The target is the sulfurtransferase TusA from Gammaproteobacteria: MPDRILDASGLHCPMPLLKTKLELNGMSPGQELEVIATDAGSARDIPAFLKLSSHELMSSSEADGCYHFVIRCGQR

The starting binder is a nanobody (VHH): QVQLVESGGGLVQAGGSLRLSCAASGRTSSDLSTGWFRQAPGKEREFVAAISSPSGRTYYADSVKGRFTISRDNAKNTVYLQMNSLKPEDTAVYYCAASANKGIVPYRESDADYWGQGTQVTVSS

Predicted structure:
């Protein structure tokens, strides 16, 4: 199970990404964050941000209009 | 702020059912993700189930999956925990909890800012 779960459903770009960044900044390396989003732009932007960061996308899925991400917090 | 009041606890035989209620007052419960925790004598408080807001996704501890169901009635500002196929090891004080940080699901104690006073559930063999 993740260390923290953020439900960002109903929020539009850029809010899900910004909240994801905020939560990751308050977490320790190796901890996992689950993010729920419903915005298609966020489903693109969150993985794109992670590629440029030390954080790792552990899983990504979509069901019933909801996007799920599990993110492992990286080193600073 | 937000007050949480649990009800529905009691004594039940193994294999029986109970439904716990967590009534929230103050701000609407639709703004807060809500969770249930339990503490047996001599043990640390442990996660049982949670429901996220606004998506309504549900989370369960492995020990209760398939037996317990969490649900929400926004009109009544109430979250329910339906407990079926109860076992003696389910005996504990059950607490509802919520986070002040919208969107954060209180599945760890550190994520919960508001707590109820608890309701006792006793499952006899």
């Amino acid at each position: 199970m993740p260390d923290r779960i953020l439900d960002a459903s109903g929020l539009h770009c850029p809010m899900p990404l910004l909240k994801t960044k905020l939560e990751l900044n308050g977490m320790s390396p190796g901890q996992e964050l689950e993010v729920i989003a419903t915005d298609a732009g966020s489903a693109r932007d969150i993985p794109a941000f992670l590629k440029l960061s030390s954080h790792e996308l552990m899983s990504s899925s979509e069901a019933d209009g909801c996007y799920h991400f599990v993110i492992r917090c990286g080193q600073r | 702020q937000v007050q949480l009041v649990e009800s529905g606890g009691g004594l039940v035989q193994a294999g029986g059912s109970l439904r716990l209620s967590c009534a929230a007052s103050g701000r609407t419960s639709s703004d807060l993700s809500t969770g249930w925790f339990r503490q047996a004598p001599g043990k640390e408080r442990e996660f049982v189930a949670a429901i996220s807001s606004p998506s309504g996704r549900t989370y369960y501890a492995d020990s209760v999956k398939g037996r317990f169901t969490i649900s929400r009635d926004n009109a009544k500002n109430t979250v329910y925990l339906q407990m079926n196929s109860l076992k003696p090891e389910d005996t504990a004080v059950y607490y509802c909890a919520a986070s002040a940080n919208k969107g954060i699901v209180p599945y760890r104690e550190s994520d919960a800012d508001y707590w109820g006073q608890g309701t006792q559930v006793t499952v006899s063999s």

The site spans the target's N-terminal stretch from Met1 to Leu11, the helix residues Lys19 and Glu23, and the strand residues Glu34, Ile36 and His68. The binder's CDR3 runs alongside that stretch, with Val105 and Gly103 making backbone hydrogen bonds to target Ile5 and Asp7, while CDR2 meets Asp7 and the neighbouring strands. Residues are numbered sequentially along each chain, not by an antibody scheme. All structures and binding effects here are predictions from modelled interfaces, not measurements.

What happens when the binder's CDR2 takes two swaps, Ser52 to Lys and Ser55 to Tyr?

Result: The mutant ranks far worse, and the starting design stays. Both serines hydrogen-bond to target Asp7, and without them no reliable binding arrangement emerges. The larger side chains probably crowd a spot suited to small hydroxyl groups, though their separate effects are unknown.

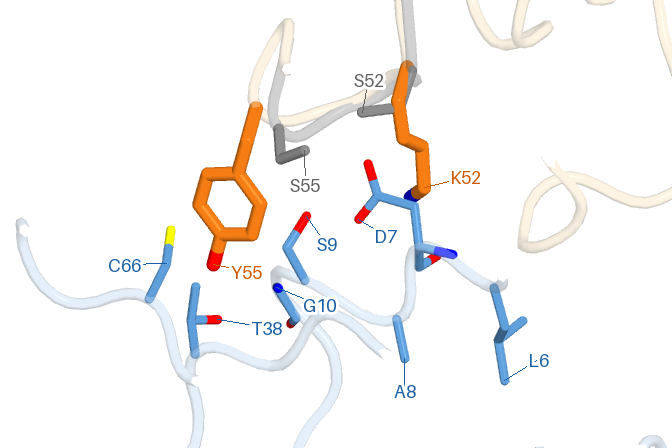
Ser52 to Lys and Ser55 to Tyr, laid onto the earlier pose near target Asp7 and Ser9, with old side chains gray, new ones orange and target residues blue. Dashes in these pictures mark polar contacts in a single prediction; a bond that most other predictions lack is treated as absent in the text.

How does the binder respond to Pro54 to Leu, in the same loop?

Result: The predicted ranking hardly moves, so proline stays. Leucine rests against target Asp7 where proline rests against Ser9. The binder loses Ser55's backbone hydrogen bond and gains one from Arg108 to target Pro2, changes that may offset each other.

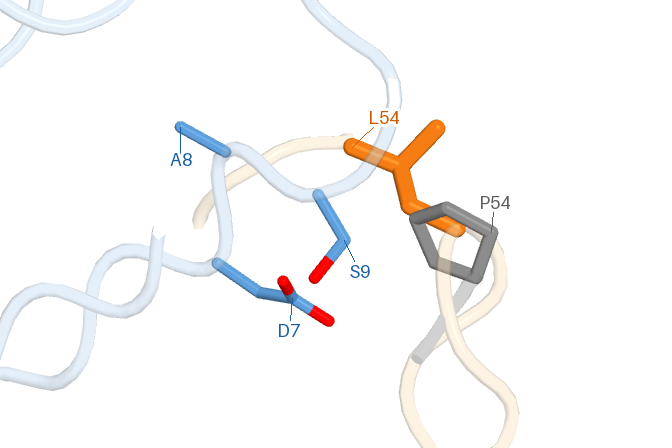
Pro54 to Leu beside target Asp7, Ala8 and Ser9.

And what about its neighbour, with Ser53 to Gln?

Result: The modelled interface is essentially unchanged, and the swap is not kept. Serine and glutamine both merely graze target Asp7, so the longer amide finds no new partner.

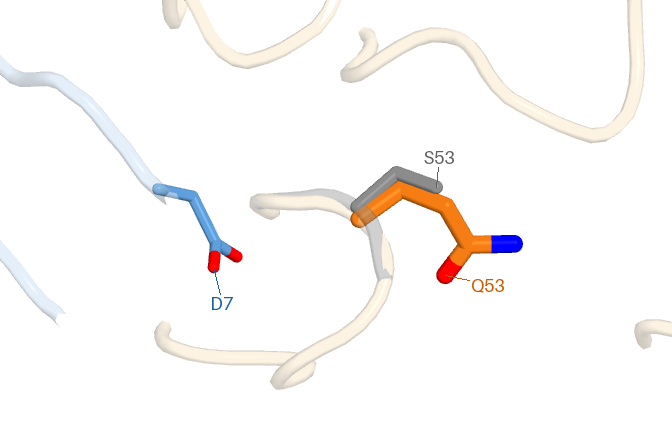
Ser53 to Gln near target Asp7.

In the binder's CDR3, what does Tyr107 to Arg do?

Result: The modelled interface improves, making this the best design so far. Tyrosine lies along the target from Met1 to Ile5, hydrogen-bonding to the backbone of Pro2 and Asp3. Arginine retains just the Met1 contact and the Pro2 bond, so contacts alone do not explain the gain. Its positive charge may suit the nearby target Asp3.

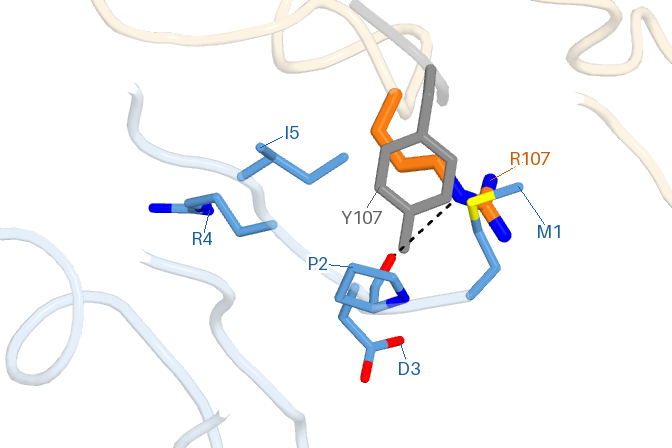
Tyr107 to Arg beside target Met1 through Ile5.

With Arg107 in place, how do Gly56 to Thr in CDR2 and Asp111 to Ala in CDR3 fare?

Result: The pair is expected to reduce affinity and is dropped. Alanine cannot make the aspartate's salt bridge with target Arg4, and threonine loses glycine's faint contact with target Asp7. The binder also shifts, gaining an Arg57 salt bridge to Asp7 but losing Ser55's backbone bond. Either swap could be responsible.

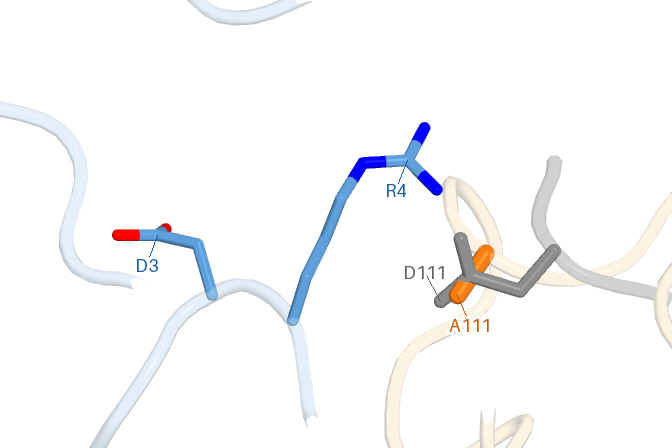
Asp111 to Ala near target Asp3 and Arg4.

What follows from combining Tyr59 to Lys in CDR2 with Arg108 to Thr in CDR3?

Result: This mutant comes out behind the best design so far in the prediction. Tyrosine covers target Met1, Ile5 and Glu34 and hydrogen-bonds to Glu34. Lysine forms a salt bridge with Glu34 but touches less surface, while threonine gives up Arg108's salt bridge with target Asp3. The new charge pair apparently does not repay those losses.

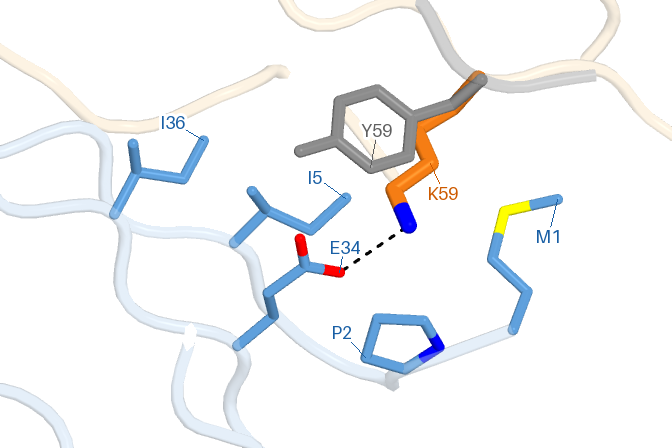
Tyr59 to Lys near target Met1, Ile5 and Glu34.

Suppose the binder instead takes Tyr59 to Leu, along with Val105 to Ile in CDR3?

Result: The modelled interface deteriorates, and neither swap stays. Leucine only brushes target Ile5 and has no hydroxyl for Glu34. Isoleucine preserves valine's backbone bond and packing with Ile5 and also reaches target Asp7. Losing the tyrosine is the likelier cost, although the pairing leaves that unproven.

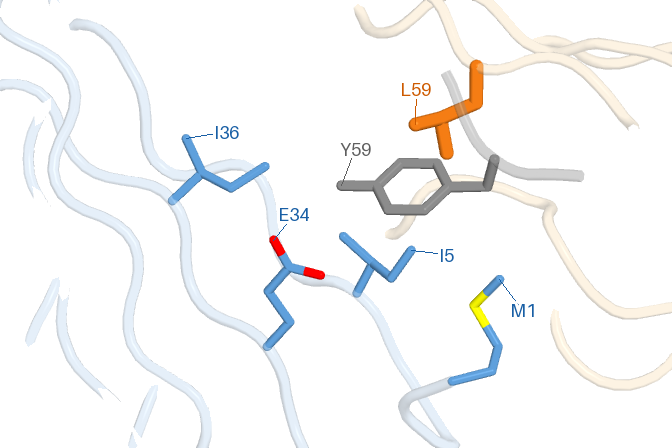
Tyr59 to Leu near target Ile5, Glu34 and Ile36.

Within CDR3, what is the effect of Gly103 to Leu together with Arg107 to Lys?

Result: The mutant ranks worse, so it is set aside. Leucine keeps the backbone bond to target Asp7 and adds packing against Leu6, Leu11 and Lys19. Lysine touches target Met1 and Ile5 but lacks arginine's hydrogen bond to Pro2. The extra packing may be outweighed by that loss, or may itself be a poor fit.

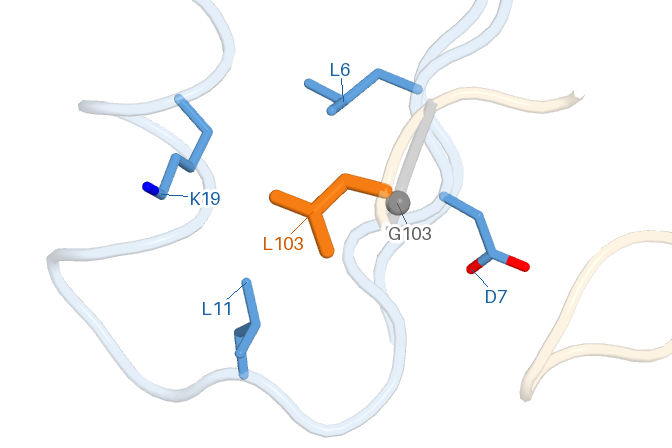
Gly103 to Leu among target Leu6, Asp7, Leu11 and Lys19.

How about Gly103 to Asn, paired with Glu109 to Pro in the same loop?

Result: These swaps are expected to enhance affinity, and both join the best design so far. Asparagine keeps glycine's backbone bond with target Asp7 and adds a side-chain hydrogen bond to that residue's backbone. Binder position 109 makes no lasting target contact before or after, but proline could stiffen the loop, so the credit cannot be divided.

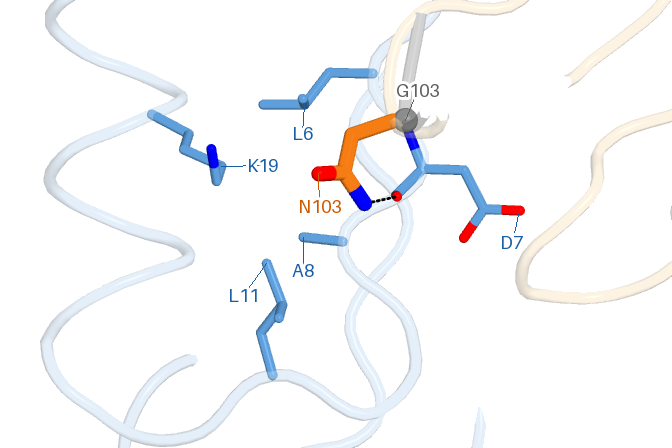
Gly103 to Asn beside target Asp7, Ala8 and Lys19.

On this new background, what do the binder swaps Ser52 to Ala and Arg107 to Leu bring?

Result: They are expected to hurt and are not retained. Alanine still touches target Asp7 but has no hydroxyl to bond with it. Leucine lies against target Met1, Pro2 and Ile5, without arginine's Pro2 hydrogen bond or Asp3 contact. Both sites trade polar interactions for plain packing, which plausibly explains the decline.

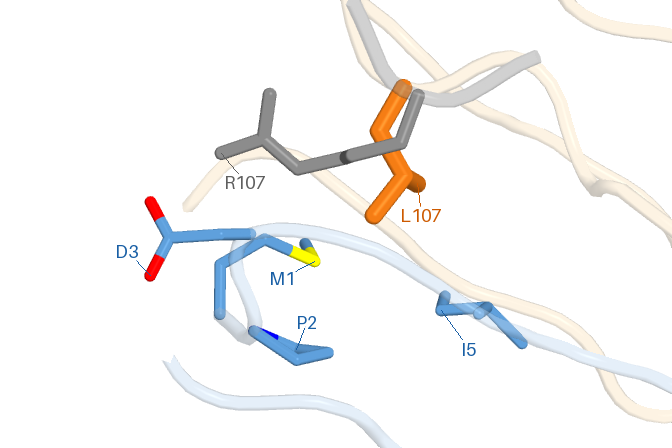
Arg107 to Leu beside target Met1, Pro2, Asp3 and Ile5.

What if the binder takes Asn103 to Gly and Arg107 to Tyr, restoring the starting residues there?

Result: The mutant falls far behind in the prediction and is discarded. Glycine keeps only the backbone bond to target Asp7. Tyrosine contacts target Met1, Pro2 and Ile5, but the Pro2 hydrogen bond and Asp3 contact disappear. Pro109 is still present, so it evidently cannot sustain the earlier gains alone.

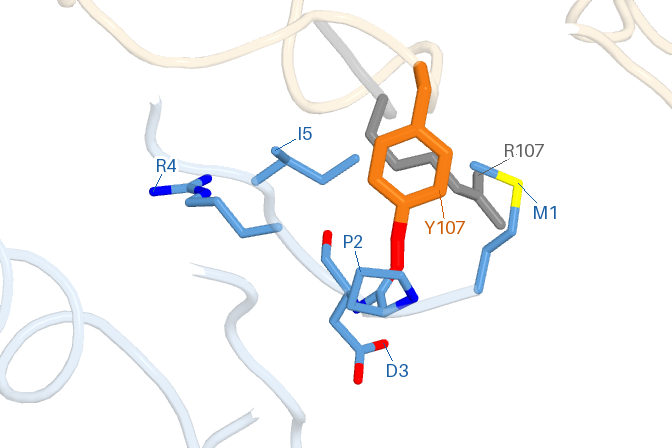
Arg107 to Tyr along target Met1 through Ile5.

How does CDR3 respond to Asn103 to Trp plus Val105 to Tyr?

Result: The modelled interface deteriorates sharply, leaving the best design so far in place. The original residues hold the binder's backbone against target Asp7 and Ile5, and the mutant has no dependable pose. Bulky rings probably obstruct this close pairing, though either might be enough.

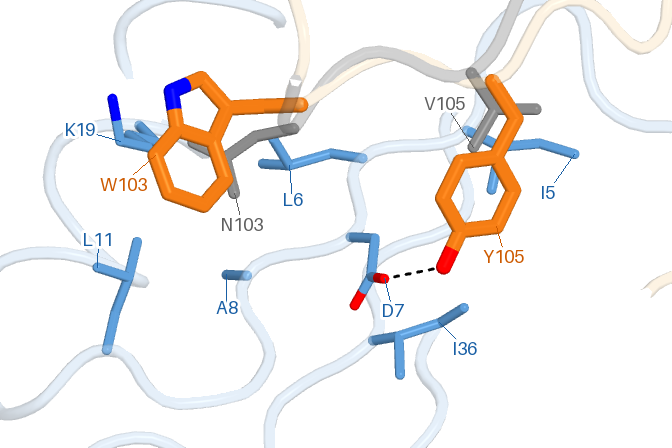
Asn103 to Trp and Val105 to Tyr near target Ile5, Asp7 and Lys19.

What does the single binder swap Arg107 to Asp do?

Result: It is expected to reduce affinity greatly, so arginine stays. Aspartate touches target Met1 and Ile5 but loses the Pro2 hydrogen bond and the Asp3 contact. A carboxylate cannot donate a hydrogen bond to a backbone carbonyl and would repel Asp3, consistent with a preference for a long, positive donor here.

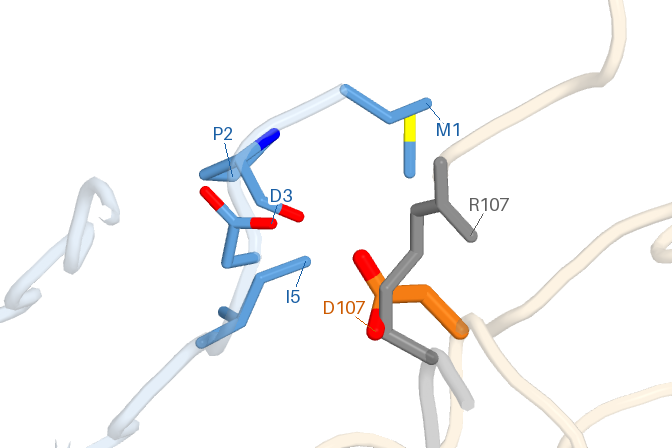
Arg107 to Asp near target Met1, Pro2 and Asp3.

Back in CDR2, how does Ser52 to Gln fare by itself?

Result: This mutant ranks far worse and is rejected. Serine sits against target Asp7 and hydrogen-bonds to it, whereas with glutamine no trustworthy pose is found. Since glutamine can also donate hydrogen bonds, its size is the likely problem, in keeping with the earlier lysine mutant.

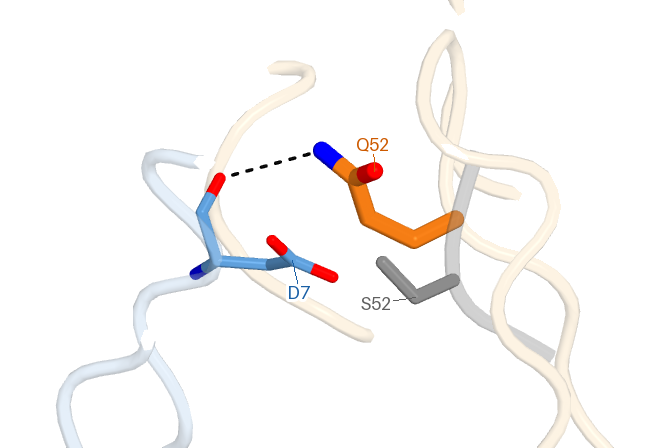
Ser52 to Gln beside target Asp7.

What comes of Asn101 to Asp and Ser110 to Glu, both in CDR3?

Result: The mutant comes out ahead in the prediction and becomes the best design so far. Neither original residue holds a steady target contact. Asp101 now forms a salt bridge with target Lys19, while Glu110 stays out of contact. Binder Asp111 loses its salt bridge to target Arg4, and Arg108 settles against that residue. The Lys19 pairing is a plausible source of the gain, but it is not tested alone.

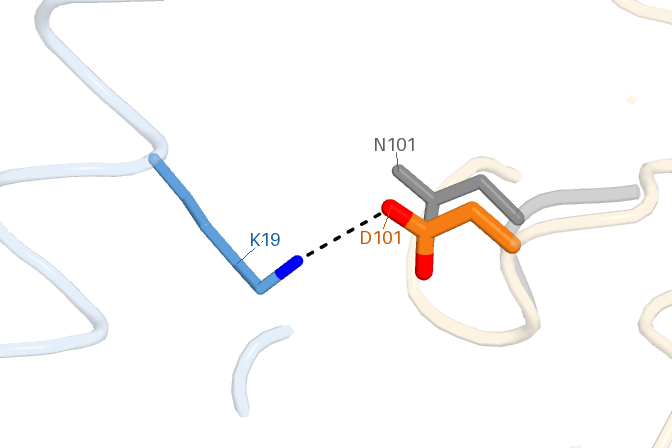
Asn101 to Asp beside target Lys19.

From there, what happens with Arg57 to Gln in CDR2 and Arg108 to Tyr in CDR3?

Result: The pair is expected to hurt, and both arginines stay. Glutamine keeps the contact with target Ile36 and adds His68. Tyrosine hydrogen-bonds to target Asp3, replacing an arginine that lies close to the like-charged target Arg4. These changes look favourable and leave the outcome unexplained, although elsewhere binder Asp101 nears the like-charged target Glu23.

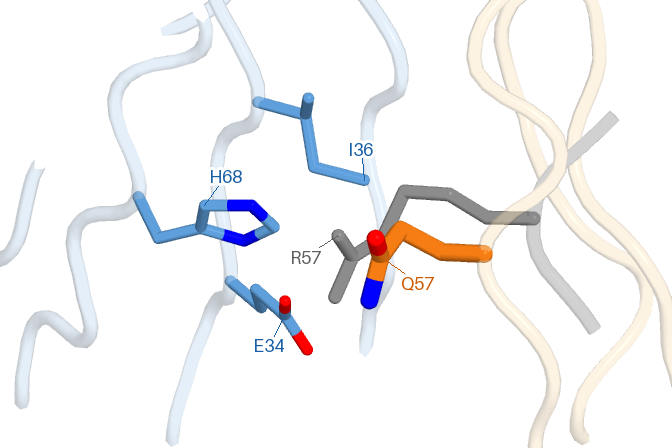
Arg57 to Gln near target Glu34, Ile36 and His68.

At those same binder positions, what about Arg57 to Pro and Arg108 to Gly?

Result: The modelled interface deteriorates markedly, and the swaps are dropped. Proline scarcely reaches target Ile36 or Asp7, and glycine loses the contact with target Arg4. Besides removing packing, both residues may alter loop shape, proline by restricting the backbone and glycine by loosening it.

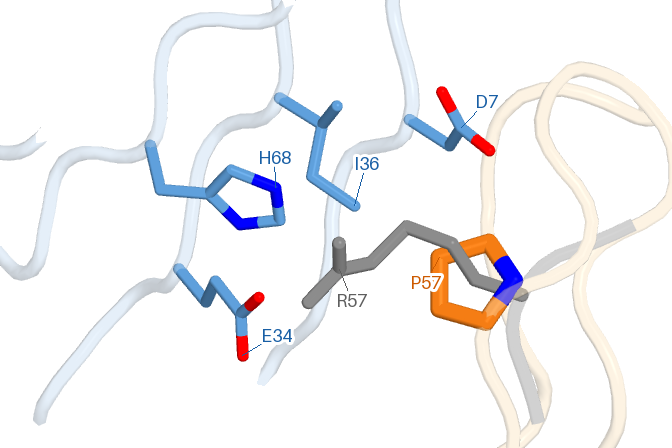
Arg57 to Pro near target Asp7 and Ile36.

How does the binder fare with Pro54 to His in CDR2 and Arg108 to Tyr in CDR3?

Result: The mutant ranks far worse and is not kept. Proline rests on target Asp7 and Ser9; histidine keeps the Asp7 contact and hydrogen-bonds to the Ser9 backbone. Binder residue 108 moves from target Arg4 to Asp3, and Asp111 regains its salt bridge. However, binder Ser55 loses its backbone bond to Asp7 and Tyr59 its bond to Glu34, suggesting that CDR2 is unsettled.

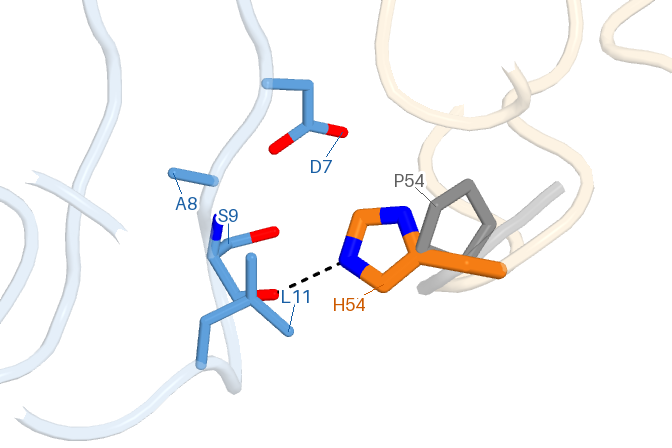
Pro54 to His near target Asp7 and Ser9, with the old binder laid onto the new pose.

The best design overall carries Asn101 to Asp, Gly103 to Asn, Tyr107 to Arg, Glu109 to Pro and Ser110 to Glu, all in CDR3. It ranks far better than the start, with a confidently predicted interface.

Its sequence is: QVQLVESGGGLVQAGGSLRLSCAASGRTSSDLSTGWFRQAPGKEREFVAAISSPSGRTYYADSVKGRFTISRDNAKNTVYLQMNSLKPEDTAVYYCAASADKNIVPRRPEDADYWGQGTQVTVSS

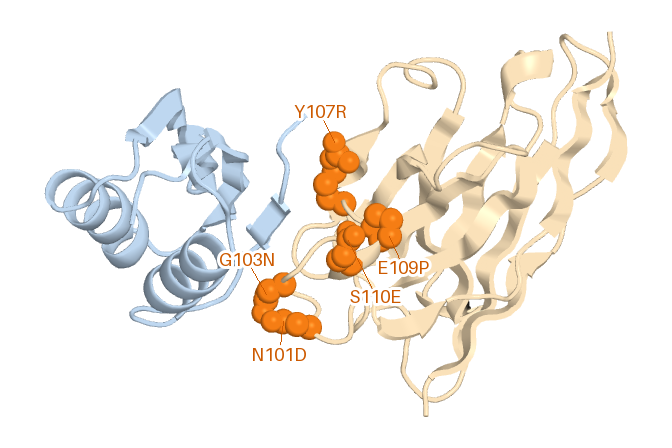
The final complex, with the target pale blue, the binder pale orange and side chains that differ from the start as orange spheres.

For this target, the predictions favor a binder whose CDR3 backbone pairs with Ile5 and Asp7, using a compact hydrophobic residue such as Val105 and a modest polar one such as Asn103. They favor small hydroxyl side chains at binder positions 52 and 55 for target Asp7, and Tyr59 to cover target Ile5 and bond with Glu34. Arg107, at the target's N-terminus, is the one gain traced to a single swap. Asp101 facing target Lys19 also appears useful, though it arrives with another swap, as Asn103 does. Arg57 and Arg108 are worth keeping, since every mutant replacing either ranks worse, albeit always with paired swaps.

The predictions argue against larger side chains at binder position 52, a negative charge at 107, and aromatic rings at 103 and 105 together. They also caution against adding contacts at the expense of the hydrogen bonds around target Asp7, Pro2 and Glu34.